# Fitting an antibody to ribosome-binding factor A

How does an antibody grip a surface where oily side chains lie among charged ones? The site on the target, bacterial ribosome-binding factor A, mixes helices, strands and loops that carry both kinds. Covering nonpolar atoms is generally favorable, but any polar group deprived of water needs compensation.

Target sequence: MSNIKTERISDALIEQISYIIANEVKNGNIKFVTITDVKVSSDLSYAKVYFTVLDESKINETTKALKEASGFIRHELRDRVDIRQIPELTFVYDESIKHAQKIEDIIDKLHEEGK

Starting antibody variable domains, heavy (VH) and light (VL): VH: QVQLVQSGAEVKKPGASVKVSCKAFGYTFTNFYIHWVRQAPGQGLEWVGWIMPKIGHTNYAQKFQGRVTMTRDTSISTAYMELSRLRSDDTAVYYCARAASINFGLDIWGQGTMVTVSS VL: DIQMTQSPSSVSASVGDRVTIACRASESVDDPLNWYQQRPGKAPQLLIYAASKLHSGVPSRFSGSGSGTDFTLTINSLQPEDFATYYCQQSSWSGSTFGGGTKLEIK

Predicted complex (target, then binder):
Amino acid sequence: MSNIKTERISDALIEQISYIIANEVKNGNIKFVTITDVKVSSDLSYAKVYFTVLDESKINETTKALKEASGFIRHELRDRVDIRQIPELTFVYDESIKHAQKIEDIIDKLHEEGK
Amino acid sequence: QVQLVQSGAEVKKPGASVKVSCKAFGYTFTNFYIHWVRQAPGQGLEWVGWIMPKIGHTNYAQKFQGRVTMTRDTSISTAYMELSRLRSDDTAVYYCARAASINFGLDIWGQGTMVTVSS
Amino acid sequence: DIQMTQSPSSVSASVGDRVTIACRASESVDDPLNWYQQRPGKAPQLLIYAASKLHSGVPSRFSGSGSGTDFTLTINSLQPEDFATYYCQQSSWSGSTFGGGTKLEIK
């Protein structure tokens, strides 16, 4: 553990949280979630977990569902990552994906109108 | 414009390897999955695998396990698929496509790369 | 190892007809089922996601329905540009599977 950088811990958390959400969590409100980044504090006490959703109208519901599932996710992580402590998780909607989808929608509308 | 642009056609002999590139434009490359899908002449679509560009994690169809390697270079927003020990039945058009999540549809496709394996 | 069975494998129809294409999964699909159109010589294009939602720019004559193991794509009032091959797809963490395709030919 002494040679693991926070970047490698973040990558492991992205992978394992993605797996847990896809396979172990039964809540339909988080089924279409994608984990895009994890930023971990240097002391491993805290992590921001960035996510996107299929349906933008579901952002608030999805954030709430992820918060309610955070304890379960932390528990599952204990057996799946080899770090000295599992950080507290805060789930944050990734605004960068929201902007990309809006641009894509505008482009599609322009093509539909022949522009 | 959001698009995926693939490398050009390849002609290979049996036993060789091929590496196809897929460059992403107009979106944050590391926020989307990249899938690879192939189509042999006159045949249907066949899923090869996916990669999470953010961390490089991959999942391959069982048929290709041990012969396919998917990688990416996030500094140039490019995904790669390498298929080794080529056989004539690997002759196909190879597509890359993106997905907003693992469970979402493939909304943007590359133009395809024809790989021909013949002696 | 979910298998997707698509039927019919081909269909001939006239402009203005209603066409229905079926897709069956070997086990219940927790993930959304997607539909693609592939015109000759072109890459596939997403038509329907989450079983029933139209992708941006897709004409309203296309619709999808179904859940569990049984899904359908319906084309109302077939147009000449709808001559293509159609594929269903399931996707999950463990992998993805396409149906065998349905070739729609105009009489």

All structures and binding effects described here are computed, and none is measured in a laboratory. Numbering runs sequentially along each chain, and antibody residues are marked VH or VL. Each mutant is built on and compared with the template, the best design so far.

## Mutant 1

What do VH p.Tyr33Arg and VL p.Asp31Gly do to predicted affinity?

Prediction: They reduce it, so the template stays.

In the template, VH Tyr33 in CDR-H1 rests against target Thr34, and VL Asp31 in CDR-L1 forms a salt bridge with target Lys31. Losing either could matter, but the mutant cannot be placed reliably on the target.

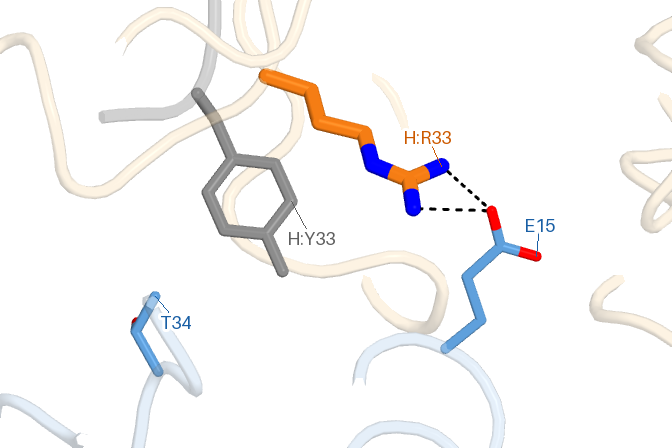
VH p.Tyr33Arg is shown with the old side chain gray, the new one orange, and target Glu15 and Thr34 blue. Throughout, dashed lines are the polar contacts of just the one model drawn; the text follows the consensus of the predictions, so the two can differ.

## Mutant 2

Does VH p.Asn31Ile strengthen modelled binding?

Prediction: No, binding gets weaker, and the template is kept.

VH Asn31 in CDR-H1 lies against target Thr36. Isoleucine replaces its amide with a branched hydrocarbon, but without a dependable pose, contacts cannot explain the decline.

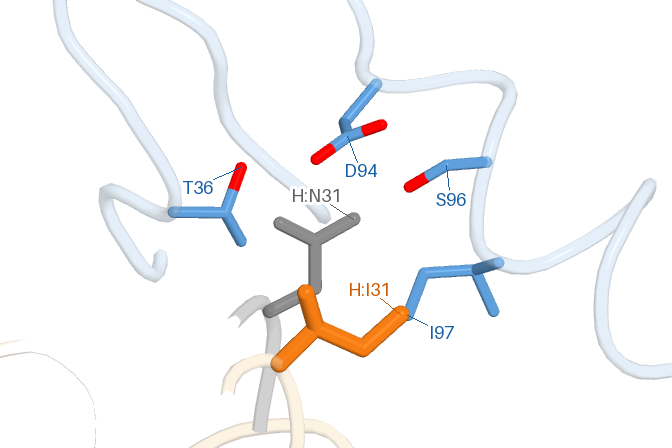
VH p.Asn31Ile appears with target Thr36, Asp94, Ser96 and Ile97.

## Mutant 3

Where does VL p.Trp93Tyr land relative to the template?

Prediction: Below it, so tryptophan stays.

VL Trp93 in CDR-L3 covers Ser18 and Tyr19 on a target helix. The smaller tyrosine ring may cover them less well, although its placement is uncertain.

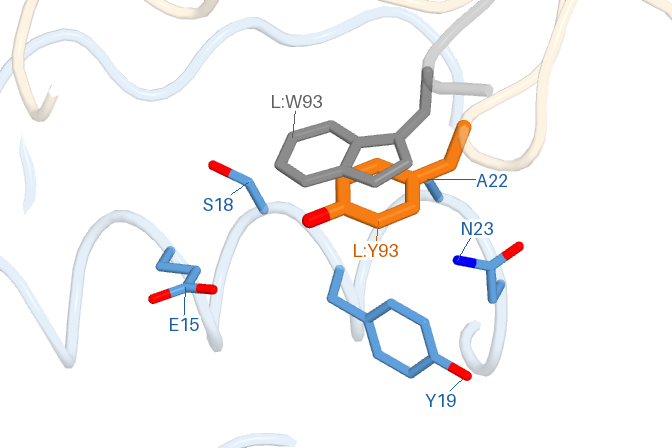
VL p.Trp93Tyr appears with target Ser18, Tyr19, Ala22 and Asn23.

## Mutant 4

Would ordering VH p.Tyr33Arg with VL p.Ser56Gly give me a better predicted binder?

Prediction: No, a worse one, and neither mutation is kept.

VH Tyr33 meets target Thr34, while VL Ser56 in CDR-L2 has no consistent partner. No trustworthy pose emerges. Two losses with the same arginine cast suspicion on it, though neither isolates it.

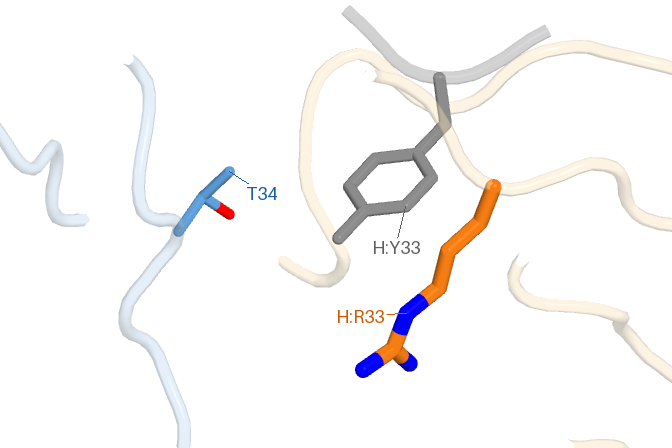
VH p.Tyr33Arg appears with target Thr34.

## Mutant 5

How do VH p.Ile55Ser and VL p.Asp30Glu affect computed affinity?

Prediction: They reduce it, and the template stands.

VH Ile55 in CDR-H2 nestles against Asp11, Ile14 and Glu15 on a target helix, whereas VL Asp30 in CDR-L1 only grazes target Lys31. Serine plausibly gives up useful nonpolar bulk, but the pose is unresolved and either mutation could be responsible.

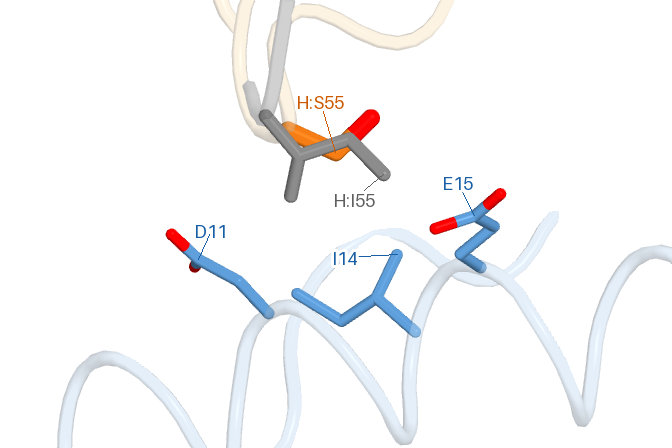
VH p.Ile55Ser is laid onto the earlier design's pose, with target Asp11, Ile14 and Glu15.

## Mutant 6

Do VH p.Ala100Glu and VH p.Phe104Trp strengthen predicted binding?

Prediction: No, they weaken it, and both are dropped.

In CDR-H3, the backbone of VH Ala100 hydrogen-bonds to target Thr34, and VH Phe104 touches target Leu54. A charge or a larger ring may fit poorly here, though there is no reliable structure to confirm this.

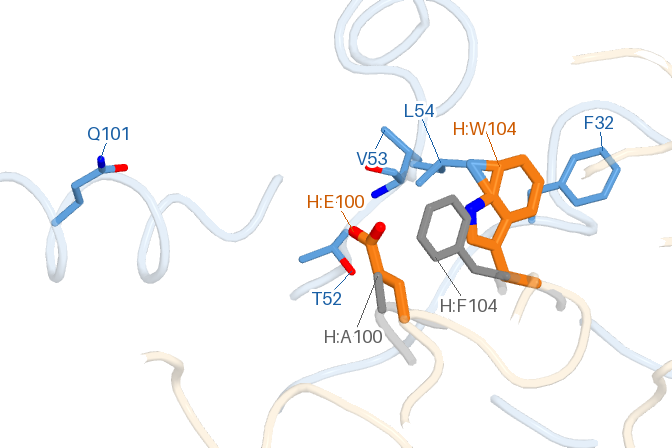
VH p.Ala100Glu and VH p.Phe104Trp appear with target Phe32, Thr52, Val53 and Leu54.

## Mutant 7

Where does VH p.Ser101Arg rank against the template?

Prediction: Below it, so serine stays.

VH Ser101 in CDR-H3 sits against target Phe32. Long, charged arginine might crowd that spot, but its contacts cannot be established.

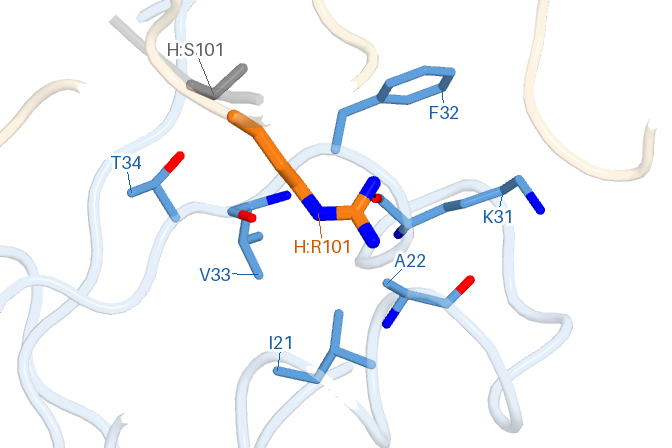
VH p.Ser101Arg appears with target Lys31, Phe32, Val33 and Thr34.

## Mutant 8

Would ordering VH p.His57Leu give me a better predicted binder?

Prediction: Yes, a far better one, which becomes the template.

VH His57 in CDR-H2 both touches and hydrogen-bonds to target Glu15. Leucine keeps the contact without the bond. It may suit the carbon stretch of glutamate better, and an exposed hydrogen bond often gains little because water competes for it. The contacts alone do not explain so large a gain.

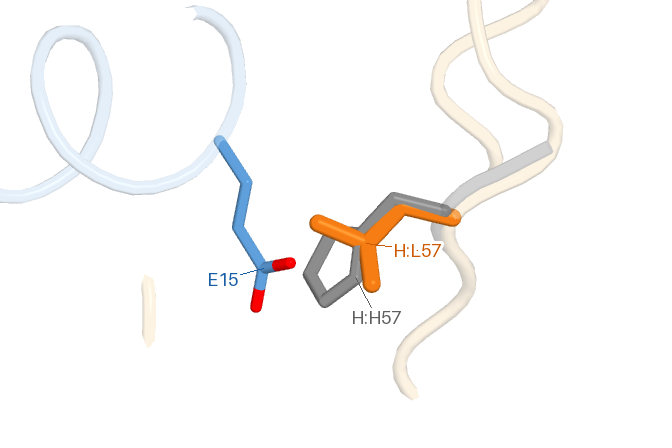
VH p.His57Leu appears with target Glu15.

## Mutant 9

What do VH p.Ala100Leu and VH p.Phe104Leu do to expected affinity?

Prediction: They raise it, and both enter the template.

VH Leu100 keeps alanine's backbone hydrogen bond to target Thr34 and its contact with Leu54, and now also presses against Thr34 and Val53. VH Leu104 meets target Phe32 and Leu54, as phenylalanine does. Elsewhere, VL Tyr49 reaches target Leu54, while VH Lys54 leaves target Thr36. Fuller coverage of this nonpolar patch probably helps, but neither leucine can take sole credit.

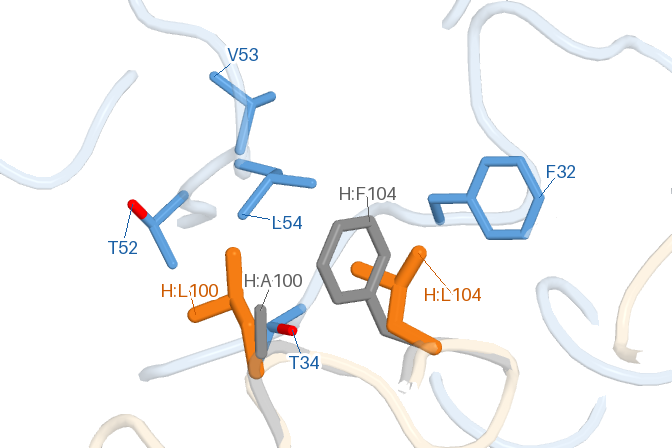
VH p.Ala100Leu and VH p.Phe104Leu appear with target Phe32, Thr34, Val53 and Leu54.

## Mutant 10

Does VL p.Asp31Gln strengthen modelled binding?

Prediction: No, binding stays about the same, and the template is unchanged.

VL Asp31 touches target Lys31 and pairs with its charge, whereas neutral glutamine finds no lasting partner. That salt bridge apparently contributes little.

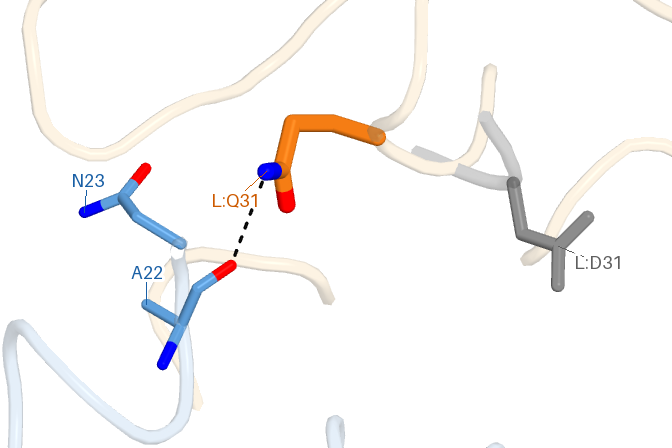
VL p.Asp31Gln appears with target Ala22 and Asn23, the old binder laid onto the new pose.

## Mutant 11

Where does VL p.Asp30Phe with VL p.Tyr49Trp land relative to the template?

Prediction: Far below it, and both are discarded.

VL Phe30 loses aspartate's faint contact with target Lys31. In the framework, VL Trp49 keeps tyrosine's contact with target Leu54 and adds Phe32. These changes do not account for the steep drop, though an unpartnered oily ring or crowding by tryptophan might.

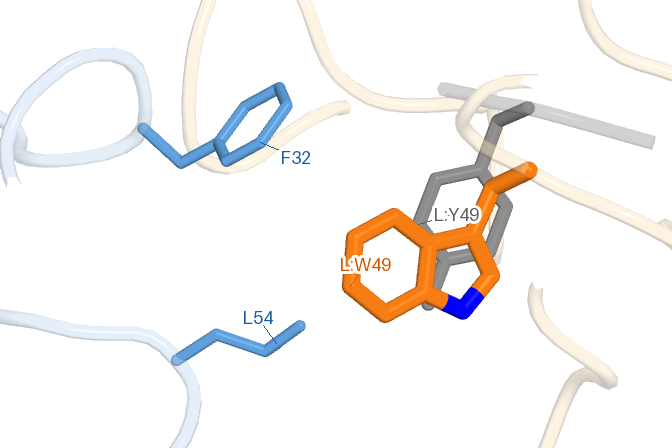
VL p.Tyr49Trp appears with target Phe32 and Leu54.

## Mutant 12

Would ordering VH p.Asn31Ile with VH p.Ile102Pro give me a better predicted binder?

Prediction: Yes, a better one, and it becomes the template.

VH Ile31 meets target Thr36 and Ile97, just as asparagine does. In CDR-H3, VH Pro102 gives up isoleucine's glancing contact with target Ala22. The new contacts lie elsewhere: VL Asp30 makes a backbone hydrogen bond to target Lys31, VL Pro32 meets target Phe32, and VL Trp93 reaches target Ala22.

Proline may shape the loop so that VL sits closer. However, VH p.Asn31Ile loses alone only on an earlier template (mutant 2), so its role here remains open.

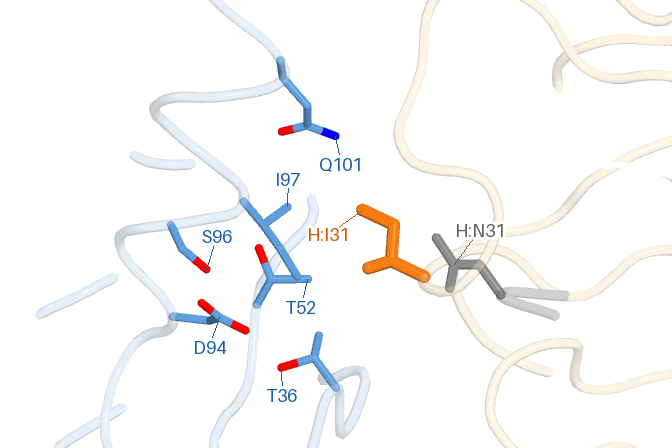
VH p.Asn31Ile appears with target Thr36, Thr52, Ile97 and Gln101.

## Mutant 13

What do VH p.Gly26Lys and VL p.Asp31Ile do to predicted affinity?

Prediction: They leave it about the same, and neither is adopted.

VH Gly26 in CDR-H1 skims target Asp108, and lysine only brushes that residue and Glu104. VL Ile31 trades faint contacts with target Ala22 and Lys31 for packing against Phe32, while VL Asp30 loses its backbone hydrogen bond. Gains and losses may cancel.

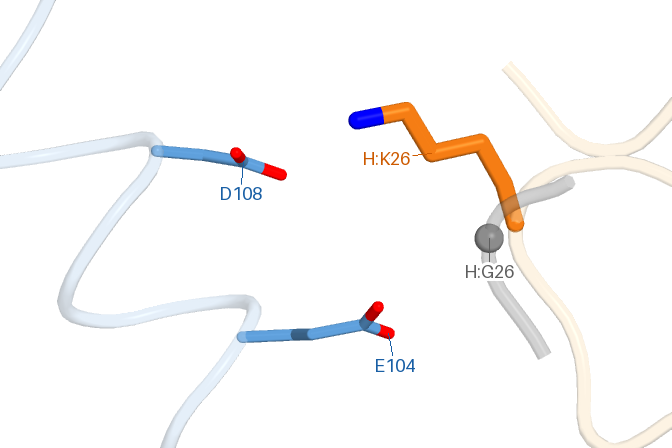
VH p.Gly26Lys appears with target Glu104 and Asp108.

## Mutant 14

Do VH p.Gly26Pro and VL p.Tyr49Phe strengthen computed binding?

Prediction: No, binding is about equal, so the template stays.

VH Pro26 loses glycine's marginal contact with target Asp108. VL Phe49 rests on target Leu54 as tyrosine does, suggesting that the hydroxyl is dispensable.

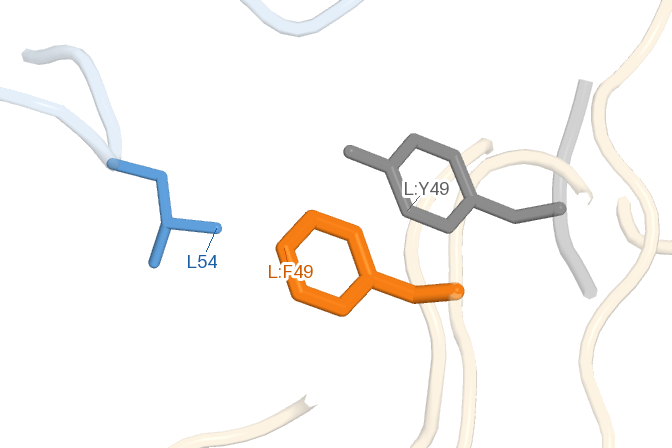
VL p.Tyr49Phe appears with target Leu54.

## Mutant 15

Where does VH p.Tyr27Lys with VH p.Lys54Arg rank against the template?

Prediction: Far below it, and neither is kept.

VH Tyr27 in CDR-H1 has no stable target contact, and lysine there merely grazes target Gln101. In CDR-H2, VH Lys54 lies against target Ile14 and Asp37. Arginine still meets Ile14, forms a salt bridge with Asp37 and hydrogen-bonds to the target's Thr36 backbone.

Meanwhile, VH Leu100 loses its packing against target Thr34 and Val53, and VL Asp30 its bond to target Lys31. These losses may outweigh the polar gains, and either mutation could cause them.

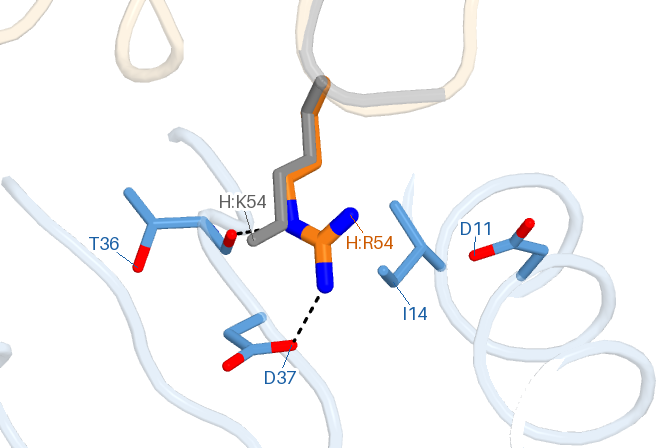
VH p.Lys54Arg appears with target Asp11, Ile14, Thr36 and Asp37.

## Mutant 16

Would ordering VH p.Ile55Lys with VL p.Asp31Met give me a better predicted binder?

Prediction: No, a far worse one, so the template stands.

VH Lys55 still touches target Ile14, but exchanges isoleucine's packing against Asp11 and Glu15 for salt bridges with Glu7 and Asp11. VL Met31 loses aspartate's faint contacts.

The antibody shifts, bringing VH Met52 onto target Thr36 and VH Leu57 onto target Asp11 and Ile14. VH Ile31 leaves target Thr36, VH Lys54 leaves target Ile14, and VH Leu100 loses its backbone bond to target Thr34. Because VL position 31 tolerates other changes, the lysine is the likelier cause.

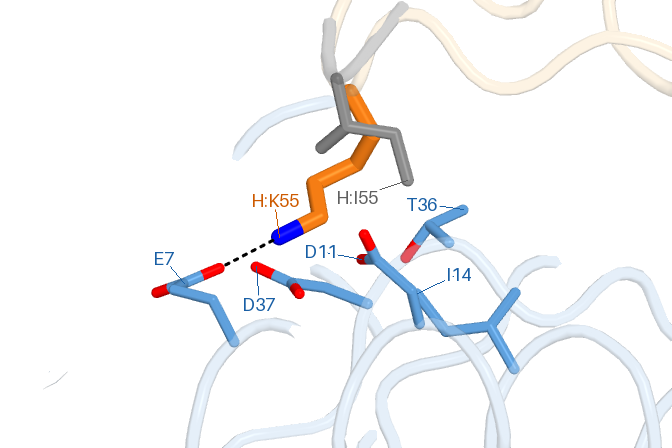
VH p.Ile55Lys appears with target Glu7, Asp11 and Ile14, the old binder laid onto the new pose.

## What this target wants

The best design overall is mutant 12, predicted to bind far better than the start, with a confidently modelled interface. It carries p.Asn31Ile, p.His57Leu, p.Ala100Leu, p.Ile102Pro and p.Phe104Leu, all in VH.

Final sequences: VH: QVQLVQSGAEVKKPGASVKVSCKAFGYTFTIFYIHWVRQAPGQGLEWVGWIMPKIGLTNYAQKFQGRVTMTRDTSISTAYMELSRLRSDDTAVYYCARALSPNLGLDIWGQGTMVTVSS VL: DIQMTQSPSSVSASVGDRVTIACRASESVDDPLNWYQQRPGKAPQLLIYAASKLHSGVPSRFSGSGSGTDFTLTINSLQPEDFATYYCQQSSWSGSTFGGGTKLEIK

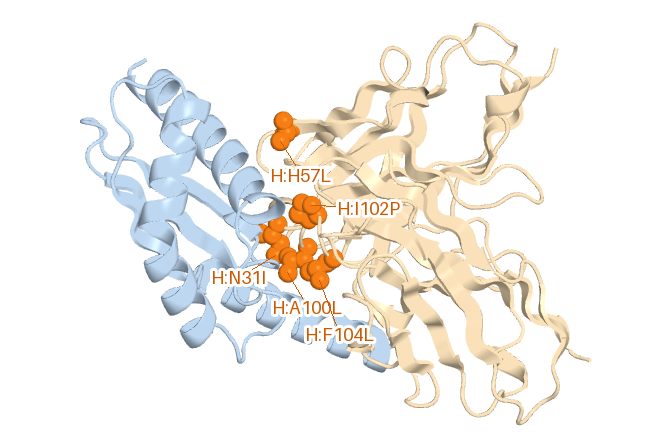
The final complex shows the target in pale blue, the binder in pale orange and the side chains that differ from the start as orange spheres.

The predictions favor medium-sized aliphatic side chains in two areas. VH Ile55 and Leu57 cover the target helix around Ile14 and Glu15, beside VH Lys54 on target Asp37. VH Leu100 and Leu104 cover target Phe32, Val53 and Leu54, with a backbone hydrogen bond to Thr34. VH Ile31 and Pro102 are favored as a pair, and only the gain from VH Leu57 is traced to a single mutation.

Around these areas, the predictions favor keeping small VH Ser101 against target Phe32, broad VL Trp93 over target Ser18 and Tyr19, and tyrosine or phenylalanine at VL position 49. VH Asn103 and VL Asp30 supply hydrogen bonds, while VH position 26 and VL position 31 appear tolerant.

The predictions disfavor mutants that put charge at VH positions 33, 55, 100 or 101, or tryptophan at VH position 104 or VL position 49, although most of this evidence comes from paired mutations. They also suggest avoiding new salt bridges that come at the expense of existing packing and backbone hydrogen bonds.